Antibody variants against an OsmC family protein

An arginine projects from a helix of the target, an OsmC family protein from Enterobacteriaceae, and meets two acidic side chains and a tyrosine of the starting antibody Fv. The binding labels given here rest on scoring computed structures, so neither structures nor outcomes are measured.

Target: MLVASAASCYVMTLAAMMDARKLPEADITVETTLTGVLDAGLRIAHDVHIVFDEKASAEEIQRVEVLVESADSACMVGNLLRKGGVEVTVQGHLSV

Starting Fv: VH: QVQLQQWGAGLLKPSETLSLTCGVYGESFSGYYWSWVRQPPGKRLEWIGEISSSGSANYHPSLKSRVTISLDMSKNQFSLNLTSVTAADTAVYFCARLDLSPREDPYPWGQGTLVTVSS VL: DIQMTQSPSFVSASVGDRVTITCRASQGIGKDLAWYQQKPGKAPKLVIYAADKLESGVPSRFSGSGSGTEFTLTISSLQPEDFATYYCQHDIFGVSFGQGTKLEIK

H: and L: mark the antibody's heavy and light chains, each numbered sequentially; unprefixed residues are the target's. That arginine is Arg63, paired with H:Glu50 and H:Asp99. H:Glu50 also reaches Arg21, while the light chain covers a nonpolar patch around Met17. Each variant is compared with its parent, the best design so far.

The first variant, H:p.Asp99Leu/L:p.Phe93Leu, replaces a salt-bridge partner of Arg63 and a ring lying against Ala16 and Met17. Predicted binding is sharply reduced, and no reliable pose emerges. Leucine cannot pair with arginine and offers less surface than phenylalanine, so either change could be responsible.

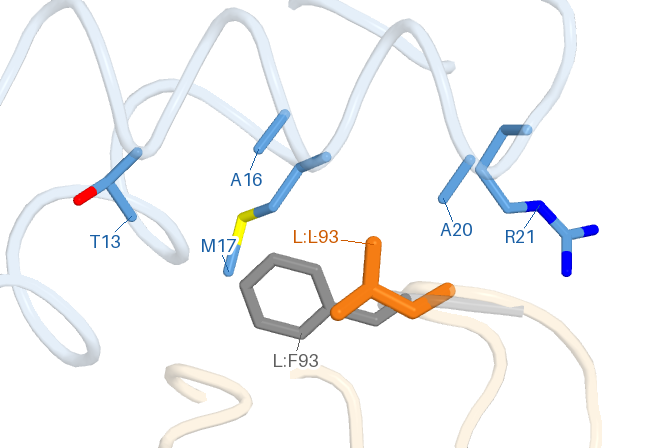
L:p.Phe93Leu near Ala16 and Met17, with the old side chain gray, the new one orange and target residues blue. These views use one predicted model apiece and draw its polar contacts as dashes; a bond that most other predictions lack is treated as absent in the text.

In H:p.Ser54Asn/H:p.Leu100Met/L:p.Ile29Leu, the original leucine packs against Val66, the serine grazes Ser57 and Glu59, and the isoleucine brushes Ala74. The modelled interface deteriorates. The pose is uncertain, leaving it unclear which of these conservative changes matters.

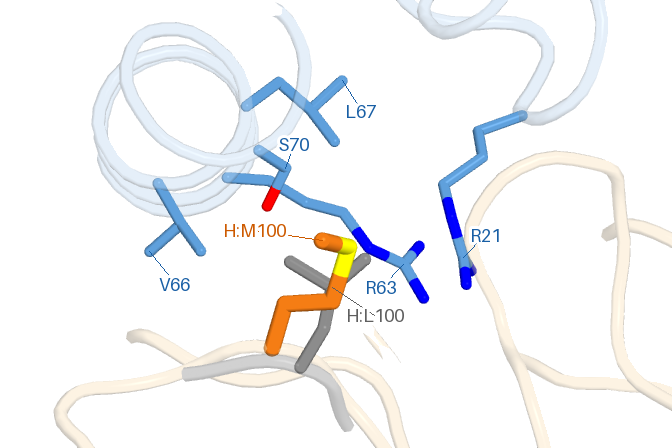
H:p.Leu100Met beside Arg63, Val66 and Leu67.

H:p.Asn58Glu/H:p.Leu100Gln/L:p.Asp91Leu alters two residues that hydrogen-bond to Arg21 through backbone atoms, along with the leucine on Val66. The asparagine also rests on Lys22. The predicted effect is strongly negative, with no dependable placement. Glutamine may be too polar for Val66, though its share cannot be separated.

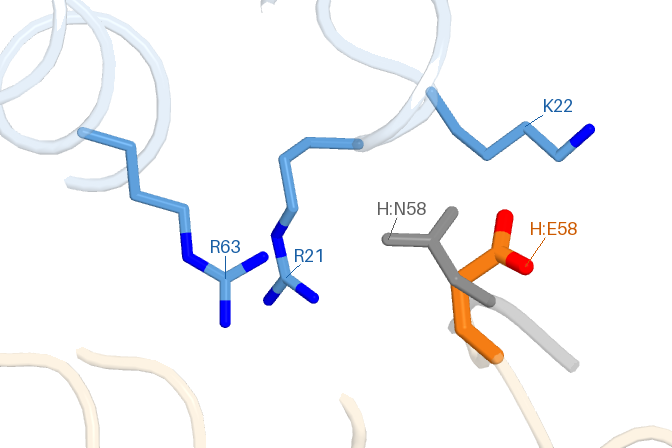
H:p.Asn58Glu with Arg21, Lys22 and Arg63.

H:p.Tyr33Ile/H:p.Ser101Gly exchanges the tyrosine packed on Glu59 and Arg63, and a serine just touching Gln62 and Val66. The modelled interface deteriorates badly and the pose is unresolved. Isoleucine probably cannot match a flat ring against these long side chains, and glycine may loosen the loop.

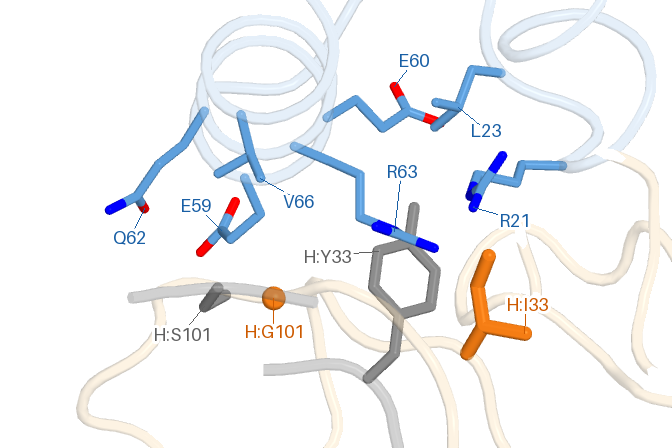
H:p.Tyr33Ile/H:p.Ser101Gly near Glu59, Gln62, Arg63 and Val66.

H:p.Gly31Ser/H:p.Tyr33Pro/H:p.Ser52Gly changes the same tyrosine and two neighbours of Glu59: the glycine skims it and the serine packs against it. Predicted binding is greatly reduced. No trustworthy pose remains, perhaps because proline and glycine remove packing and disturb the backbone.

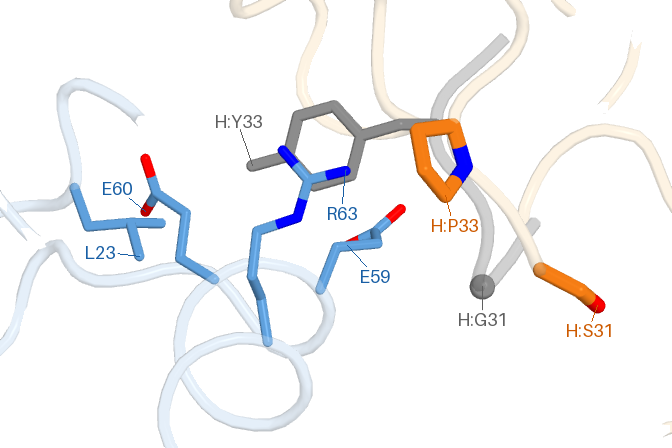
H:p.Tyr33Pro/H:p.Gly31Ser laid onto the parent's pose, near Glu59 and Arg63.

H:p.Tyr32Arg/H:p.Tyr33Ile replaces that ring on Glu59 and Arg63 together with the adjacent tyrosine, which only grazes Glu59. The predicted effect is negative, again without a settled pose. Any attraction between the new arginine and Glu59 seems insufficient to offset the lost rings.

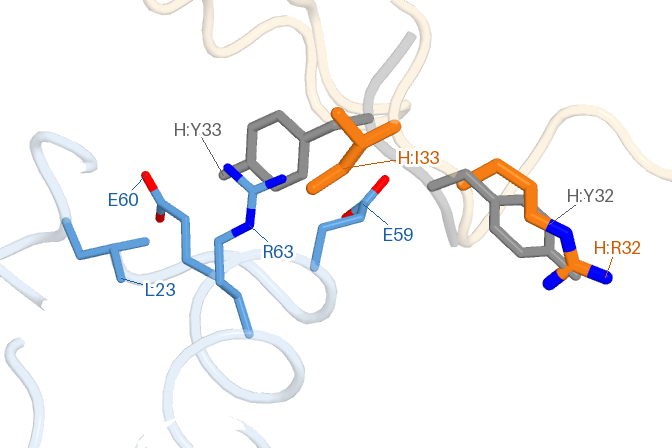
H:p.Tyr33Ile/H:p.Tyr32Arg laid onto the parent's pose, near Glu59, Glu60 and Arg63.

In H:p.Ser56Thr/H:p.Ala57Thr/L:p.Ile92Val, the serine lightly touches Glu60, the alanine has no steady contact, and the isoleucine packs on Met17, Leu67 and Ser70. The modelled interface improves greatly, and this becomes the parent. H:Thr56 hydrogen-bonds to Glu60, while H:Thr57 stays off the target. L:Val92 keeps Met17 and Leu67 but gives up Ser70, which L:Asp32 now packs against and hydrogen-bonds to. H:Leu100 gains Arg63, although the H:Asp99 salt bridge drops out. The smaller valine may let the helix settle closer, but no change is tested alone.

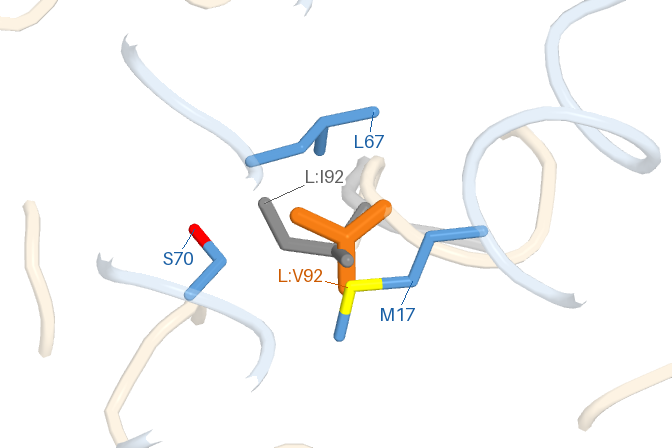
L:p.Ile92Val with Met17, Leu67 and Ser70.

L:p.Gly30Met/L:p.Val92Glu/L:p.Gly94Tyr replaces that valine on Met17 and Leu67, plus glycines skimming Ser73 and Ala74, and Ala20 and Arg21, respectively. Predicted binding is much reduced, and the Fv cannot be placed reliably. A carboxylate likely suits the nonpolar patch poorly, and the bulky additions may crowd it.

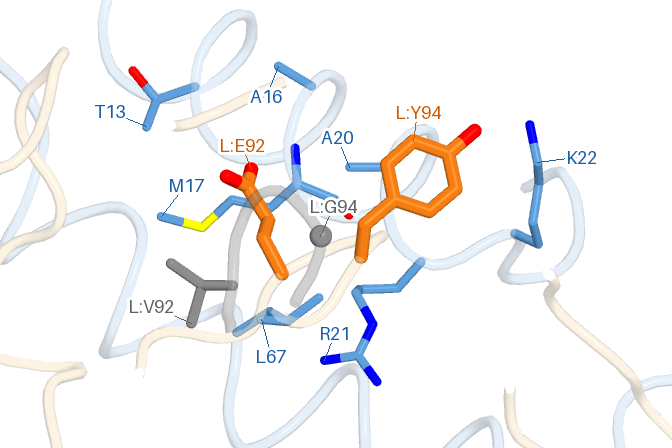
L:p.Val92Glu/L:p.Gly94Tyr laid onto the parent's pose, near Met17, Ala20, Arg21 and Leu67.

H:p.Phe29Leu/L:p.Asp52Ser changes two residues with no steady target contact. The predicted effect is positive, and both changes are carried forward. Neither new residue engages the target, so the contacts do not explain the gain; an effect on loop shape is possible.

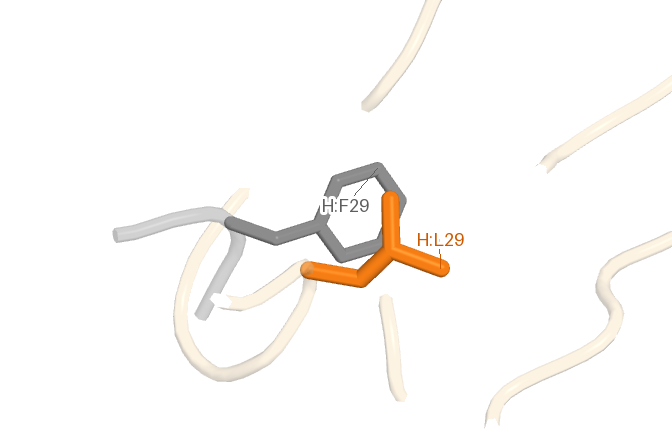
H:p.Phe29Leu, with no target residue close enough to draw.

L:p.Gly30Tyr/L:p.Phe93Ser/L:p.Gly94Asp swaps the ring on Ala16 and Met17 and the glycines bordering Ser73 and Arg21. The modelled interface deteriorates markedly. L:Tyr30 packs on Glu69, and it and L:Asp94 make backbone hydrogen bonds to Ser73 and Arg21 respectively, but L:Ser93 only brushes Ala20 and Arg21. The heavy chain gains contacts with Arg21, Lys22 and Gln62, while H:Leu100 loses Arg63 and Leu67 and L:Lys31 loses its bond to Ser73. The new contacts apparently cannot replace the lost nonpolar packing.

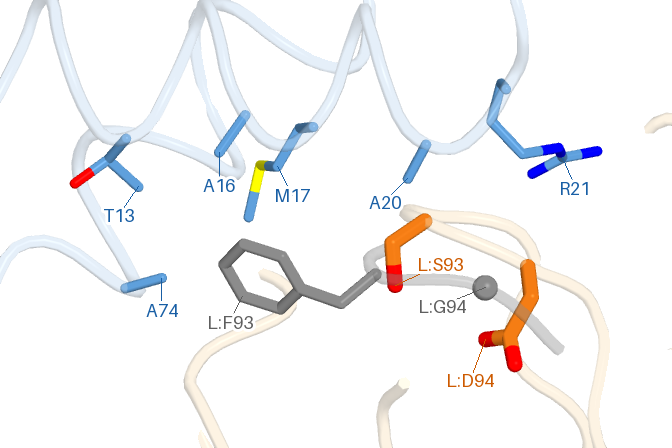
L:p.Phe93Ser/L:p.Gly94Asp near Ala16, Met17, Ala20 and Arg21.

H:p.Tyr32Ser/H:p.Thr56Arg concerns two peripheral residues: in this parent the tyrosine grazes Glu59, and the threonine Lys22 and Glu60. Predicted binding is reduced. H:Arg56 forms a salt bridge with Glu60 and H:Ser32 still grazes Glu59, but L:Asp32 stops packing on Ser70. A salt bridge at the edge may be worth little, or the tyrosine may support its loop.

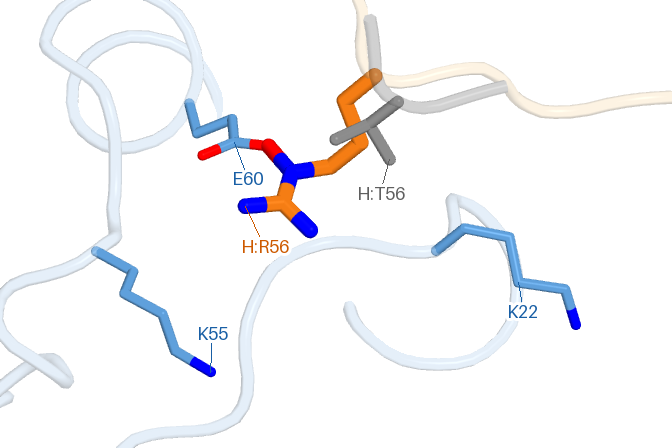
H:p.Thr56Arg with Lys22, Lys55 and Glu60.

H:p.Tyr33Asn/H:p.Pro102Gly/H:p.Arg103Lys replaces the ring on Glu59 and Arg63, a proline without steady contact, and an arginine just reaching Gln62. The predicted effect is strongly negative, with no credible pose. Asparagine is probably too small to stand in for the ring, and losing proline may make the loop more flexible.

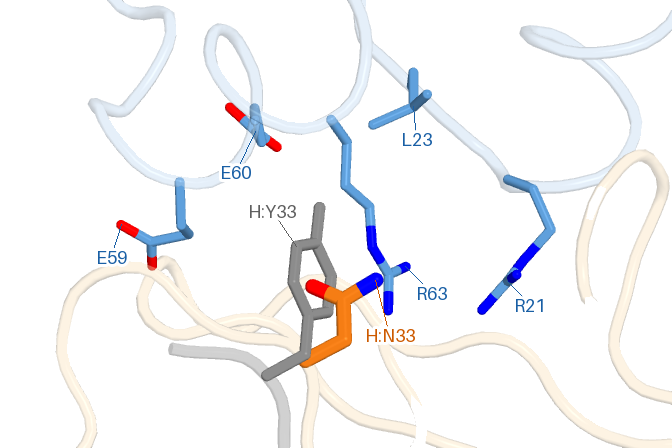
H:p.Tyr33Asn laid onto the parent's pose, near Glu59, Glu60 and Arg63.

L:p.Gly30Tyr/L:p.Asp32Asn changes the glycine beside Ser73 and Ala74 and the aspartate that packs on and hydrogen-bonds to Ser70. The modelled interface deteriorates severely. L:Asn32 keeps the hydrogen bond and packs on Val66, while L:Tyr30 again reaches Glu69 and Ser73. The H:Leu100 and L:Lys31 contacts lost in the earlier L:Tyr30 variant disappear again, suggesting a similarly shifted fit.

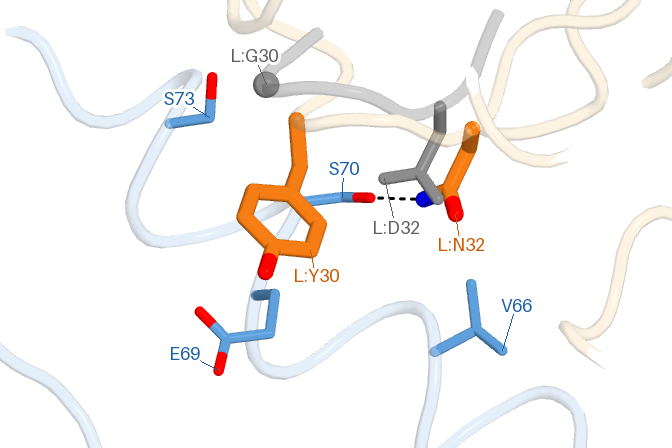
L:p.Asp32Asn/L:p.Gly30Tyr, with the parent laid onto the new pose, near Val66, Glu69, Ser70 and Ser73.

H:p.Ser53Arg/H:p.Asn58Ile/H:p.Asp99Asn replaces a serine hydrogen-bonded to Glu59, the asparagine on Lys22, and the aspartate, which in this parent again pairs with Arg63. Predicted binding is heavily reduced and the pose is indeterminate. Asparagine lacks the charge for that salt bridge, and arginine may be too long for the serine's place.

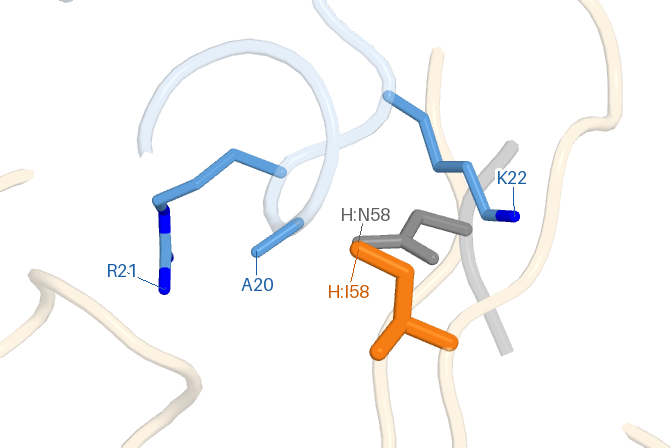
H:p.Asn58Ile beside Ala20, Arg21 and Lys22.

L:p.Phe93Ser/L:p.Gly94Asp revisits the ring on Ala16 and Met17 and the glycine by Ala20 and Arg21, this time keeping L:Gly30. The predicted effect is strongly negative. Both new residues touch the target only lightly, and the same H:Leu100 and L:Lys31 contacts vanish. This pair therefore does the damage without L:Tyr30, plausibly by uncovering Met17.

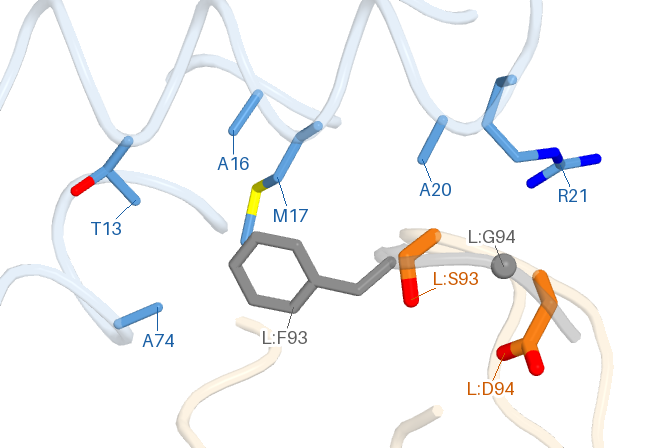
L:p.Phe93Ser/L:p.Gly94Asp with Thr13, Ala16, Met17, Ala20 and Arg21.

L:p.Gly30Tyr/L:p.Lys53Asn combines the glycine skimming Ser73 and Ala74 with a lysine that has no steady contact. The modelled interface deteriorates sharply, leaving no reliable pose. Every variant enlarging L:Gly30 fares poorly, which suggests a need for glycine's size or flexibility, though other changes always accompany it.

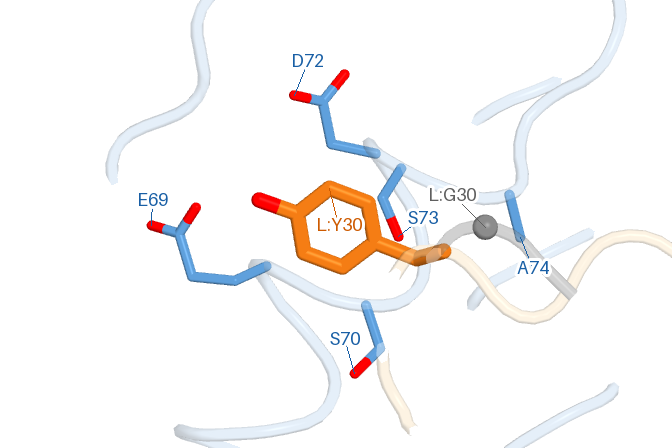
L:p.Gly30Tyr laid onto the parent's pose, near Glu69, Ser70, Ser73 and Ala74.

The best design carries H:p.Phe29Leu/H:p.Ser56Thr/H:p.Ala57Thr/L:p.Asp52Ser/L:p.Ile92Val. Its interface is confidently modelled, and its predicted binding is greatly improved over the start.

Final Fv: VH: QVQLQQWGAGLLKPSETLSLTCGVYGESLSGYYWSWVRQPPGKRLEWIGEISSSGTTNYHPSLKSRVTISLDMSKNQFSLNLTSVTAADTAVYFCARLDLSPREDPYPWGQGTLVTVSS VL: DIQMTQSPSFVSASVGDRVTITCRASQGIGKDLAWYQQKPGKAPKLVIYAASKLESGVPSRFSGSGSGTEFTLTISSLQPEDFATYYCQHDVFGVSFGQGTKLEIK

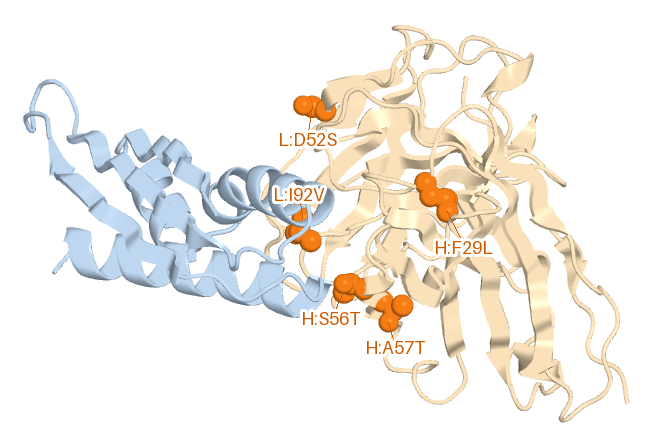
The final complex, target pale blue and binder pale orange, with side chains that differ from the start as orange spheres.

The predictions favor acids at H:Glu50 and H:Asp99 for Arg63, the former also serving Arg21, and an aromatic H:Tyr33 against Glu59 and Arg63. Small serines at H:52 to H:54 surround Glu59. The nonpolar surface suits H:Leu100 on Val66 and Leu67, a compact L:Val92 on Met17 and Leu67, and L:Phe93 on Ala16 and Met17. L:Asp32 supplies a hydrogen bond to Ser70, while H:Asn58, L:Asp91 and L:Lys31 meet Lys22, Arg21 and Ser73 respectively.

With the caveat that changes always come in groups, the predictions disfavor removing the rings at H:33 and L:93, neutralizing H:Asp99, placing polar groups on the nonpolar patch, and enlarging L:Gly30 or L:Gly94. They favor preserving the central packing over trading it for extra contacts at the edge.